# Side-chain swaps in a nanobody against a DksA/TraR zinc finger protein

The target was a DksA/TraR C4-type zinc finger domain-containing protein from a marine metagenome: MNETKLASFRAKLEEIRFSIVGEVQEKYKSKKDNLNEPVADIAEDAVQSYDRQLMMGLGEQELRKLRLVEEAITKVDDGQYGVCLECERLIPEERLTVIPFASHCVDCLESIEKKNTGV

The starting binder was a 115-residue nanobody: EVQLVESGGGLVQTGDSLRLSCAASGSLSDVNSMAWFRQAPGKQRELVARVYGSGRTFYADFAKVRFTISRDTAKQTVYLQMSSLRPEDTAVYYCAVKGLLFKYWGQGTQVTVSS

In silico complex, binder last:
């Protein structure tokens, strides 16, 4: 995958993350009217408290999606984006275009889903 | 309030082994990956190894053979086993925990490898 396509996928992932985080941030806004706005040199403790409050507003589906998106962004930074977690082959770009945070190719995903259904 | 505390650094000789530990205090409900980075004086901080939430690991080329990252999720701890240490491994080693919304760094532990 060339650098231009990789940057495009990273931008899509960041857009998805922002849509999730922005929704949670709005839910927390009224609860933290007393809190300081972040200053340029934010203390680590203050940022961690803010993150925790944001996470309390997420549903299970939103949290799961956010975890997948964040891991995908991390893989972009590590040079590992698009590698199937199960078979280590490249996930087709067509699949990543539809689901930028996909962690498995279709074949491996089907295999995992059969195991999870407990036949 | 999450605090990351590295330990296990020190002065060793070429060929020695060290095991670095990084323990998180407080609740880490949003951890998505744990990693080790290192920074030698005057150089940029570089990734050494990462363990993803899936359990999959990734290593920089210089670390691939000689270093092993692992995590203990029950203890919220990440380890770096370093073997066959060389003088060029001399650096401050930083623990990093990547959450869903923010990245946490430890204060670092010095590893010095003498010839």
């Amino acid at each position: 995958m060339n650098e231009t396509k990789l940057a495009s996928f990273r931008a899509k992932l960041e857009e998805i993350r922002f849509s999730i985080v922005g929704e949670v941030q709005e839910k927390y806004k009224s609860k933290k009217d007393n809190l300081n706005e972040p200053v340029a040199d934010i203390a680590e403790d203050a940022v961690q408290s803010y993150d925790r409050q944001l996470m309390m507003g997420l549903g299970e589906q939103e949290l799961r999606k956010l975890r997948l998106v964040e891991e995908a962004i991390t893989k972009v930074d590590d040079g590992q984006y698009g590698v199937c977690l199960e078979c280590e082959r490249l996930i087709p770009e067509e699949r990543l275009t539809v689901i930028p945070f996909a962690s498995h190719c279709v074949d491996c995903l089907e295999s995992i889903e059969k195991k999870n259904t407990g036949v | 309030e999450v605090q990351l505390v590295e330990s296990g650094g020190g002065l060793v000789q070429t060929g020695d082994s060290l095991r670095l530990s990084c323990a998180a205090s407080g609740s880490l409900s949003d951890v998505n990956s744990m990693a080790w980075f290192r920074q030698a004086p005057g150089k940029q901080r570089e990734l050494v190894a990462r363990v993803y939430g899936s359990g999959r690991t990734f290593y920089a080329d210089f670390a691939k053979v000689r270093f092993t990252i692992s995590r203990d999720t029950a203890k919220q701890t990440v380890y770096l086993q370093m073997s066959s240490l060389r003088p060029e491994d001399t650096a401050v080693y930083y623990c990093a925990v990547k959450g869903l919304l923010f990245k946490y760094w430890g204060q670092g532990t010095q590893v010095t490898v003498s010839s």

The site was mostly helical, running from the target's nonpolar M55 and L66, past R67, E70, T74 and D78, to a loop bearing Q80, L85 and E88. Numbering is sequential along each chain and follows no antibody scheme.

All structures and binding effects here were computed, not measured. Each design made swaps in the incumbent, the best binder up to that point.

## Design 1: D30L and Y52E

In CDR1, D30 rested against target M55. In CDR2, Y52 touched target E71 and K75 and hydrogen-bonded to D78. Benchmarked against the starting binder, the variant ranked far lower for predicted binding. No reliable complex emerged, perhaps because the new glutamate faced the acidic E71 and D78.

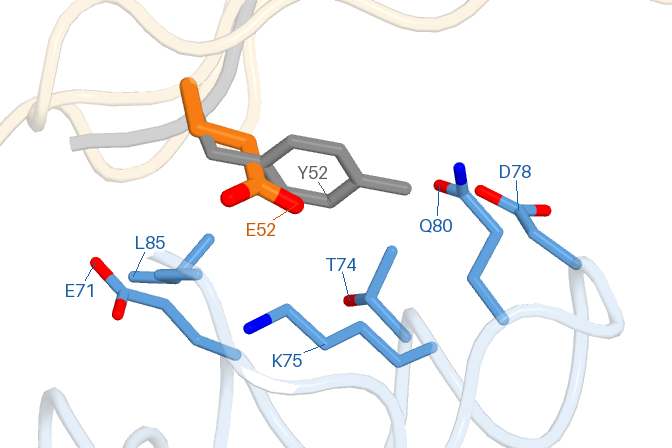
Y52E near target E71, K75 and D78, with the old side chain gray, the new one orange and target residues blue. Each close-up shows one of several predicted models, with close polar atoms joined by dashes; the text goes by what most predictions agree on, which may be fewer bonds.

## Design 2: S54R and F58R

In CDR2, S54 grazed target E71 and L85, while F58 lay against D78 and Q80. The variant was predicted to bind about as well and was not kept. Binder R58 hydrogen-bonded to target Q80 and the backbone of C84 and L85, and formed a salt bridge with E88. However, binder R56 lost its bonds to L85 and E88 and paired with target E86, so gains and losses may have cancelled.

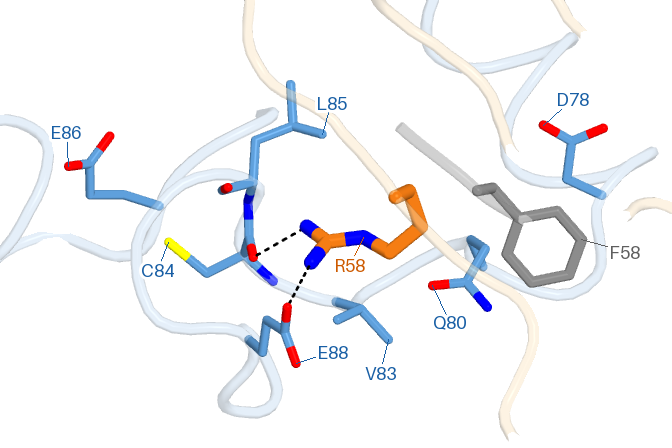
F58R beside target Q80, C84, L85 and E88.

## Design 3: N32T and F102V

N32 in CDR1 hydrogen-bonded to the backbone of target R67 and touched E70; F102 in CDR3 met target V47. The pair was computed to be binding-neutral, leaving the incumbent in place. Threonine only brushed the target, whereas valine kept V47 and added D51, possibly an even trade.

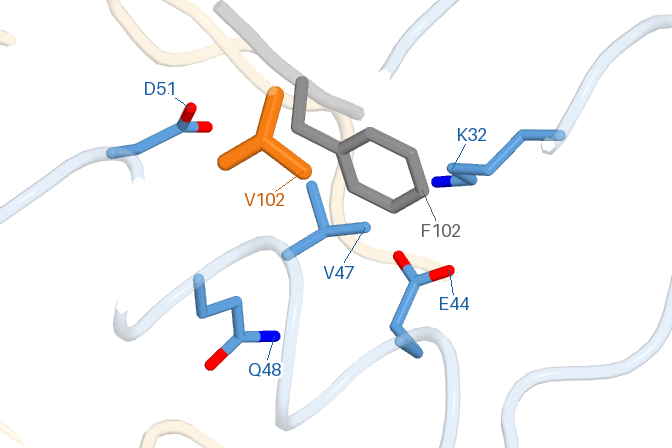
F102V near target V47 and D51.

## Design 4: K98H, L100E and Y104N

In CDR3, K98 formed a salt bridge with target E70 and a hydrogen bond with T74. Binder L100 lay on target L66 and R67, and binder Y104 skimmed E44 and Q48. The complex was predicted to be far looser than the incumbent's. Its geometry was uncertain, but removing a positive charge and adding a negative one near E70 plausibly hurt.

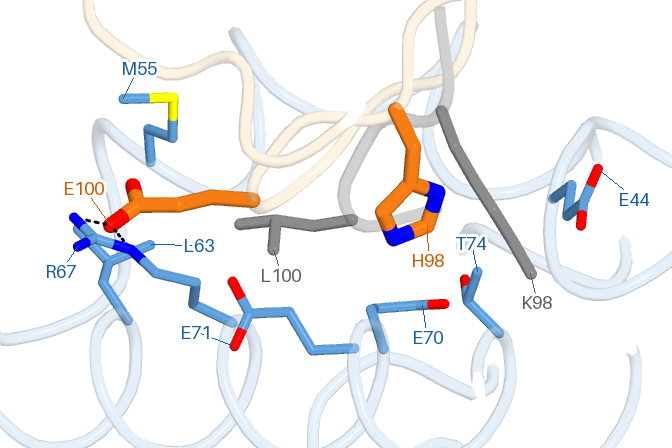
L100E and K98H near target R67, E70 and T74.

## Design 5: N32R, S54K and L101K

Binder N32 held the backbone of target R67, binder S54 made only glancing contact, and L101 in CDR3 sat against target V21 and L54. The variant ranked far below the incumbent for computed binding and could not be placed reliably. Putting a charged lysine against nonpolar partners was one possible cost.

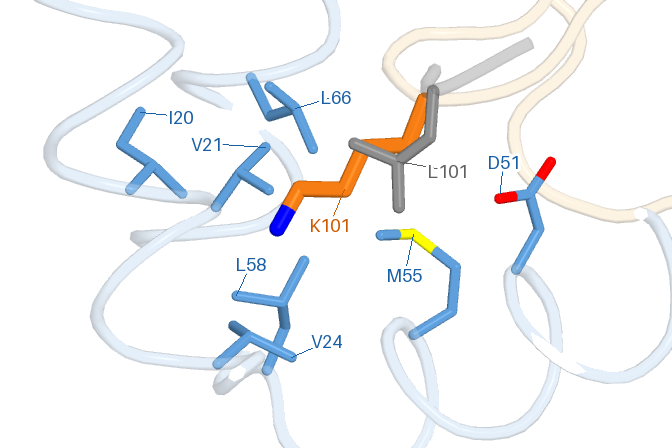
L101K, laid onto the incumbent's pose, near target V21, M55 and L66.

## Design 6: S54D, L100W and Y104E

Binder S54 and Y104 lay at the fringe of the interface, while L100 leaned on target L66 and R67. The variant was predicted to bind far worse, with no dependable pose. Tryptophan may have been too bulky, or the added carboxylates may have repelled target E71 and E44.

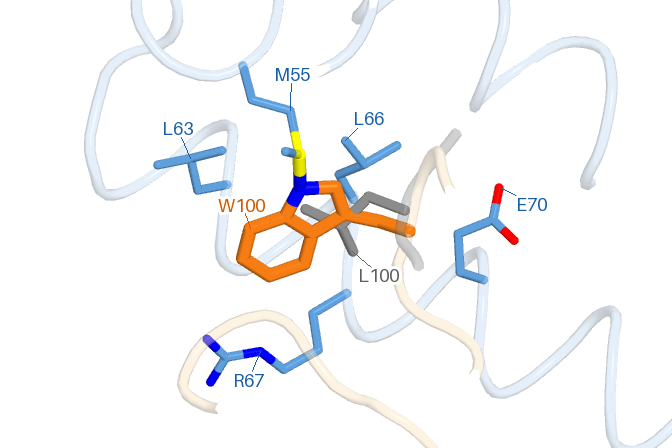
L100W among target M55, L63, L66 and R67.

## Design 7: N32D, S54G and F102L

These swaps replaced the amide bonded to target R67, the serine near L85 and the ring against V47. Together they were a large predicted loss for binding. The model settled on no clear arrangement; aspartate, unable to donate asparagine's hydrogen bond, may also have been repelled by target E70.

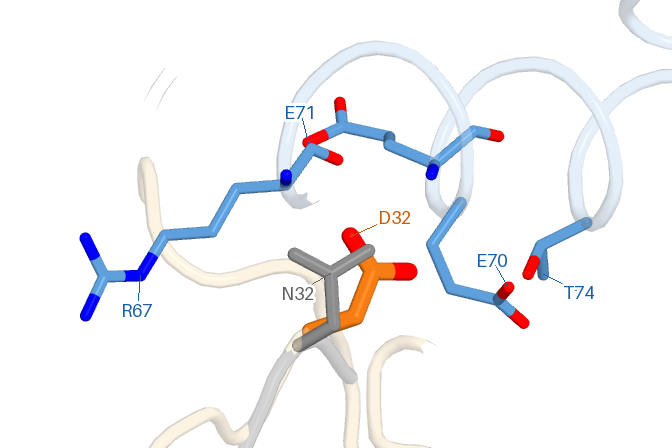
N32D, laid onto the incumbent's pose, beside target R67, E70 and E71.

## Design 8: F58L and L101I

Binder F58 covered target D78 and Q80, and binder L101 touched V21 and L54. The modelled complex was likely far looser than the incumbent's. Both swaps preserved nonpolar character, and there were no trustworthy contacts to explain the drop.

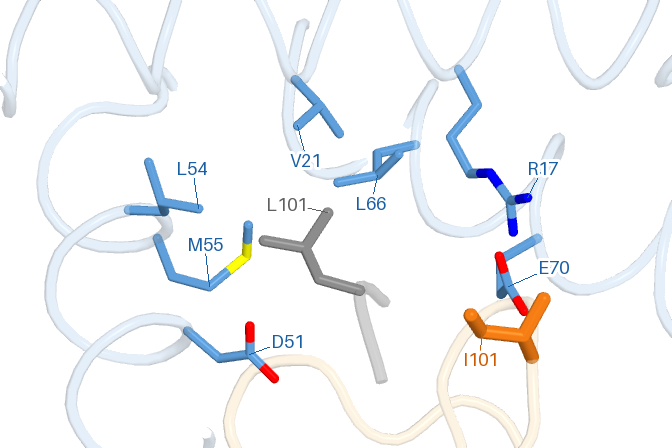
L101I, laid onto the incumbent's pose, near target V21, L54 and L66.

## Design 9: D30Y and V31L

In CDR1, D30 touched target M55, and V31 had no lasting partner. The variant ranked higher for predicted binding than the starting binder and became the incumbent.

Binder Y30 spanned target M55 and R67, while L31 still had no steady contact. The pose shifted: binder L100 left target R67, reached L63 and used its backbone to hydrogen-bond to D51. An aromatic ring probably suited methionine and arginine's long side chain better than a short carboxylate did, although neither swap was tested alone.

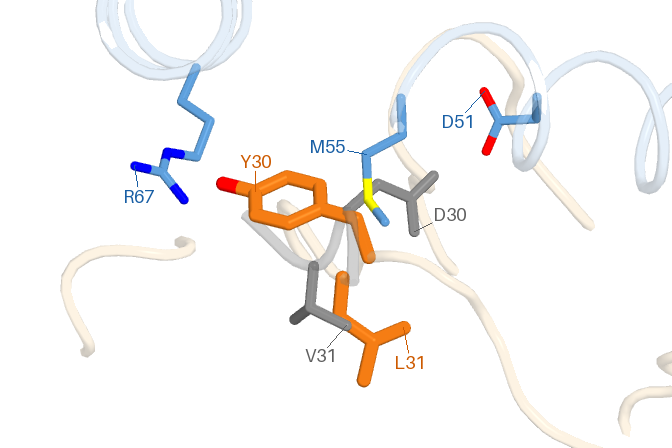
D30Y and V31L with target D51, M55 and R67.

## Design 10: Y52R and G99I

Binder Y52 now touched target E71, T74 and K75 and hydrogen-bonded to D78; G99 in CDR3 grazed target D51. The variant was predicted to bind better, and both swaps were carried forward.

Binder R52 stayed against target T74, formed a salt bridge with D78 and hydrogen-bonded to Q80. Binder N32 gained hydrogen bonds to target T74 and the E70 backbone. Charge pairing probably helped, though binder I99, without a steady contact, could have contributed by restricting its loop.

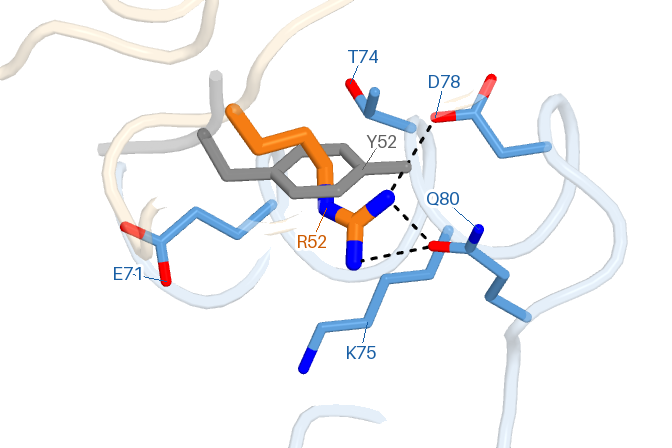
Y52R beside target T74, D78 and Q80.

## Design 11: N32I, S54D and K103D

Binder N32 bonded to target E70 and T74, binder S54 now rested on target L85, and K103 in CDR3 had no regular partner. The swaps were a large computed loss for binding. No credible pose remained, possibly because the aspartates made the binder too negative for the site's acidic residues.

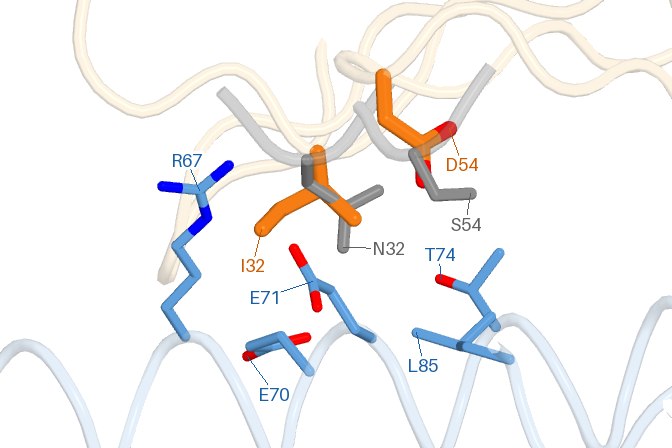
N32I and S54D near target E70, E71, T74 and L85.

## Design 12: T57V and L100F

The backbone of T57 in CDR2 hydrogen-bonded to target Q80, and binder L100 nestled among M55, L66 and R67. The complex was expected to be far looser than the incumbent's, and its structure was unresolved. Like tryptophan earlier, phenylalanine may have fitted leucine's space poorly.

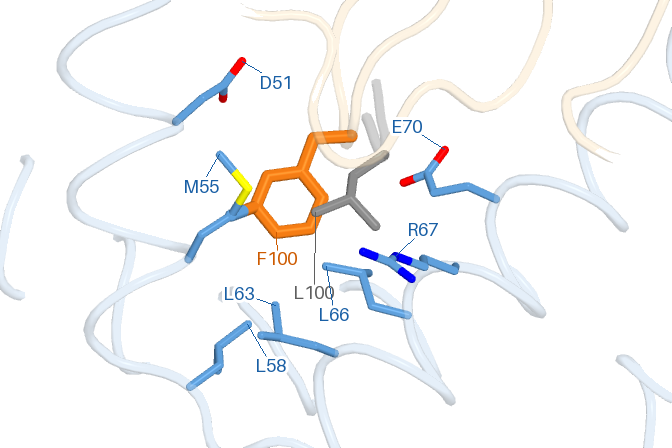
L100F among target M55, L66 and R67.

## Design 13: N32I, S54D and L101I

Binder N32 and S54 still engaged the target's E70, T74 and L85, and binder L101 now also lay against E70. Compared with the incumbent, the variant ranked far lower for predicted binding. It lacked a convincing pose, like design 11, which cast suspicion on their shared N32I and S54D.

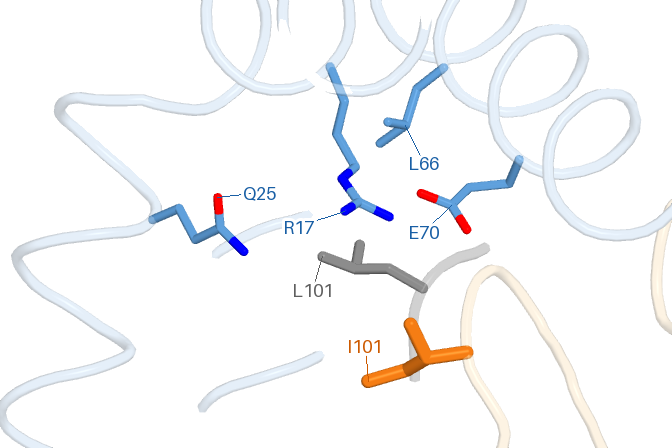
L101I, laid onto the incumbent's pose, near target R17, L66 and E70.

## Design 14: S54D and L101I

This design left binder N32 intact and changed the serine on target L85 and the leucine on E70. It was predicted to bind far worse, again without a reliable placement. Keeping the asparagine therefore offered no rescue; an aspartate beside the target's nonpolar L85 and near its E71 was a plausible liability.

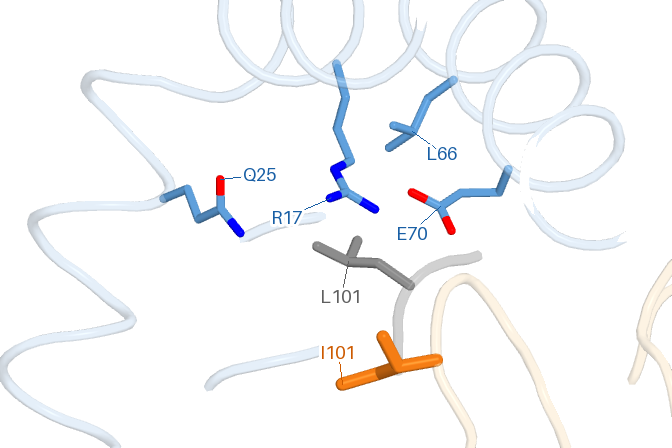
L101I, laid onto the incumbent's pose, with target R17, Q25, L66 and E70.

## Design 15: K98H and F102L

Binder K98 paired with target E70, and binder F102 covered D51, L54 and M55. The swaps were a large predicted loss for binding. In a shifted pose, histidine offered E70 only a hydrogen bond, leucine touched target Q48 and M55, and binder N32 lost its bonds to E70 and T74. The missing salt bridge and the smaller side chain at 102 may both have mattered.

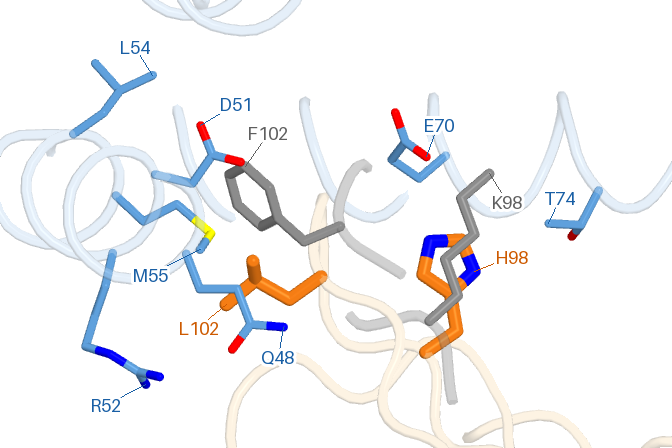
F102L and K98H with target Q48, M55 and E70.

## Design 16: R56K, L100F and L101Y

R56 in CDR2 hydrogen-bonded to the backbone of target L85 and formed a salt bridge with E88. Binder L100 touched M55, L66 and R67, and binder L101 touched E70. The predicted complex was far looser than the incumbent's and poorly defined. Lysine may not have reproduced arginine's bonding, and adjacent rings may have crowded CDR3.

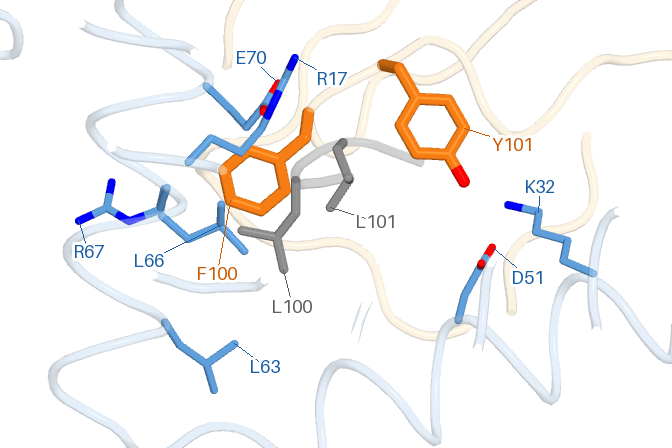
L100F and L101Y, laid onto the incumbent's pose, near target L66, R67 and E70.

## Design 17: N32I, S33Y and L101I

Binder N32 hydrogen-bonded to target E70 and T74, its CDR1 neighbour S33 had no steady contact, and binder L101 rested on E70. The variant ranked higher for predicted binding and replaced the incumbent.

Binder I32 lay along target R67, E70 and E71, binder Y33 covered T74, and binder I101 reached R17, L66 and E70. Broader packing apparently outweighed the lost hydrogen bonds and a new approach of binder K98 to the like-charged target R17. Design 13 had also carried both isoleucines, so the difference lay in adding Y33, keeping S54, or both.

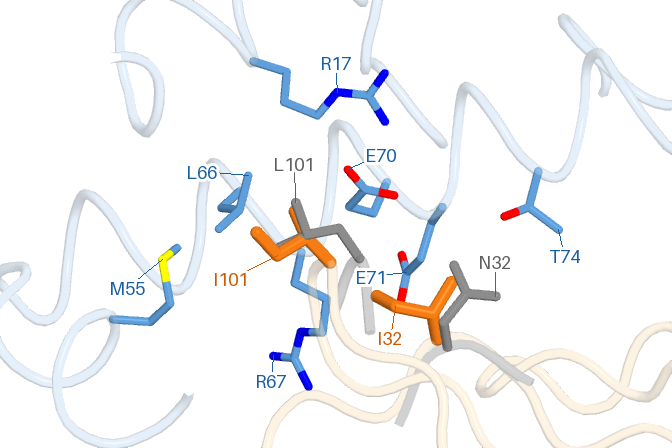
L101I and N32I against target R17, L66, R67, E70 and E71.

## The resulting binder and what the target wants

Design 17 was the best overall. Carrying D30Y, V31L, N32I, S33Y, Y52R, G99I and L101I, it ranked far above the start for predicted binding: EVQLVESGGGLVQTGDSLRLSCAASGSLSYLIYMAWFRQAPGKQRELVARVRGSGRTFYADFAKVRFTISRDTAKQTVYLQMSSLRPEDTAVYYCAVKILIFKYWGQGTQVTVSS

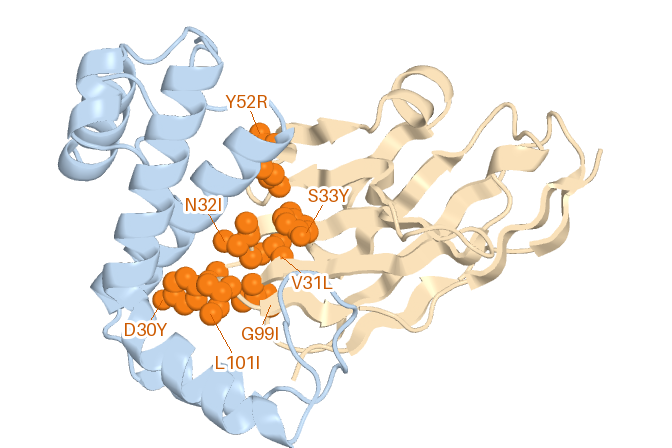
The final complex, with the target pale blue, the binder pale orange and side chains that differ from the start as orange spheres.

The predictions favored positive binder side chains opposite the target's acids: R50 and R52 at D78, R56 at E88, and K98 at E70. They also favored aromatic packing, with binder Y30 on target L63 and R67, Y33 on T74, and F102 on D51 and M55. Branched aliphatic residues at binder positions 32, 100 and 101 covered the target helix from L66 to E71.

The predictions disfavored designs with acids at binder positions 32, 52, 54 or 100, aromatic rings at 100, lysine or tyrosine at 101, or histidine at 98. Those swaps always came with others, so each warning is an inference. As N32I and L101I showed, a swap found in poorly ranked designs can still belong in a favored combination.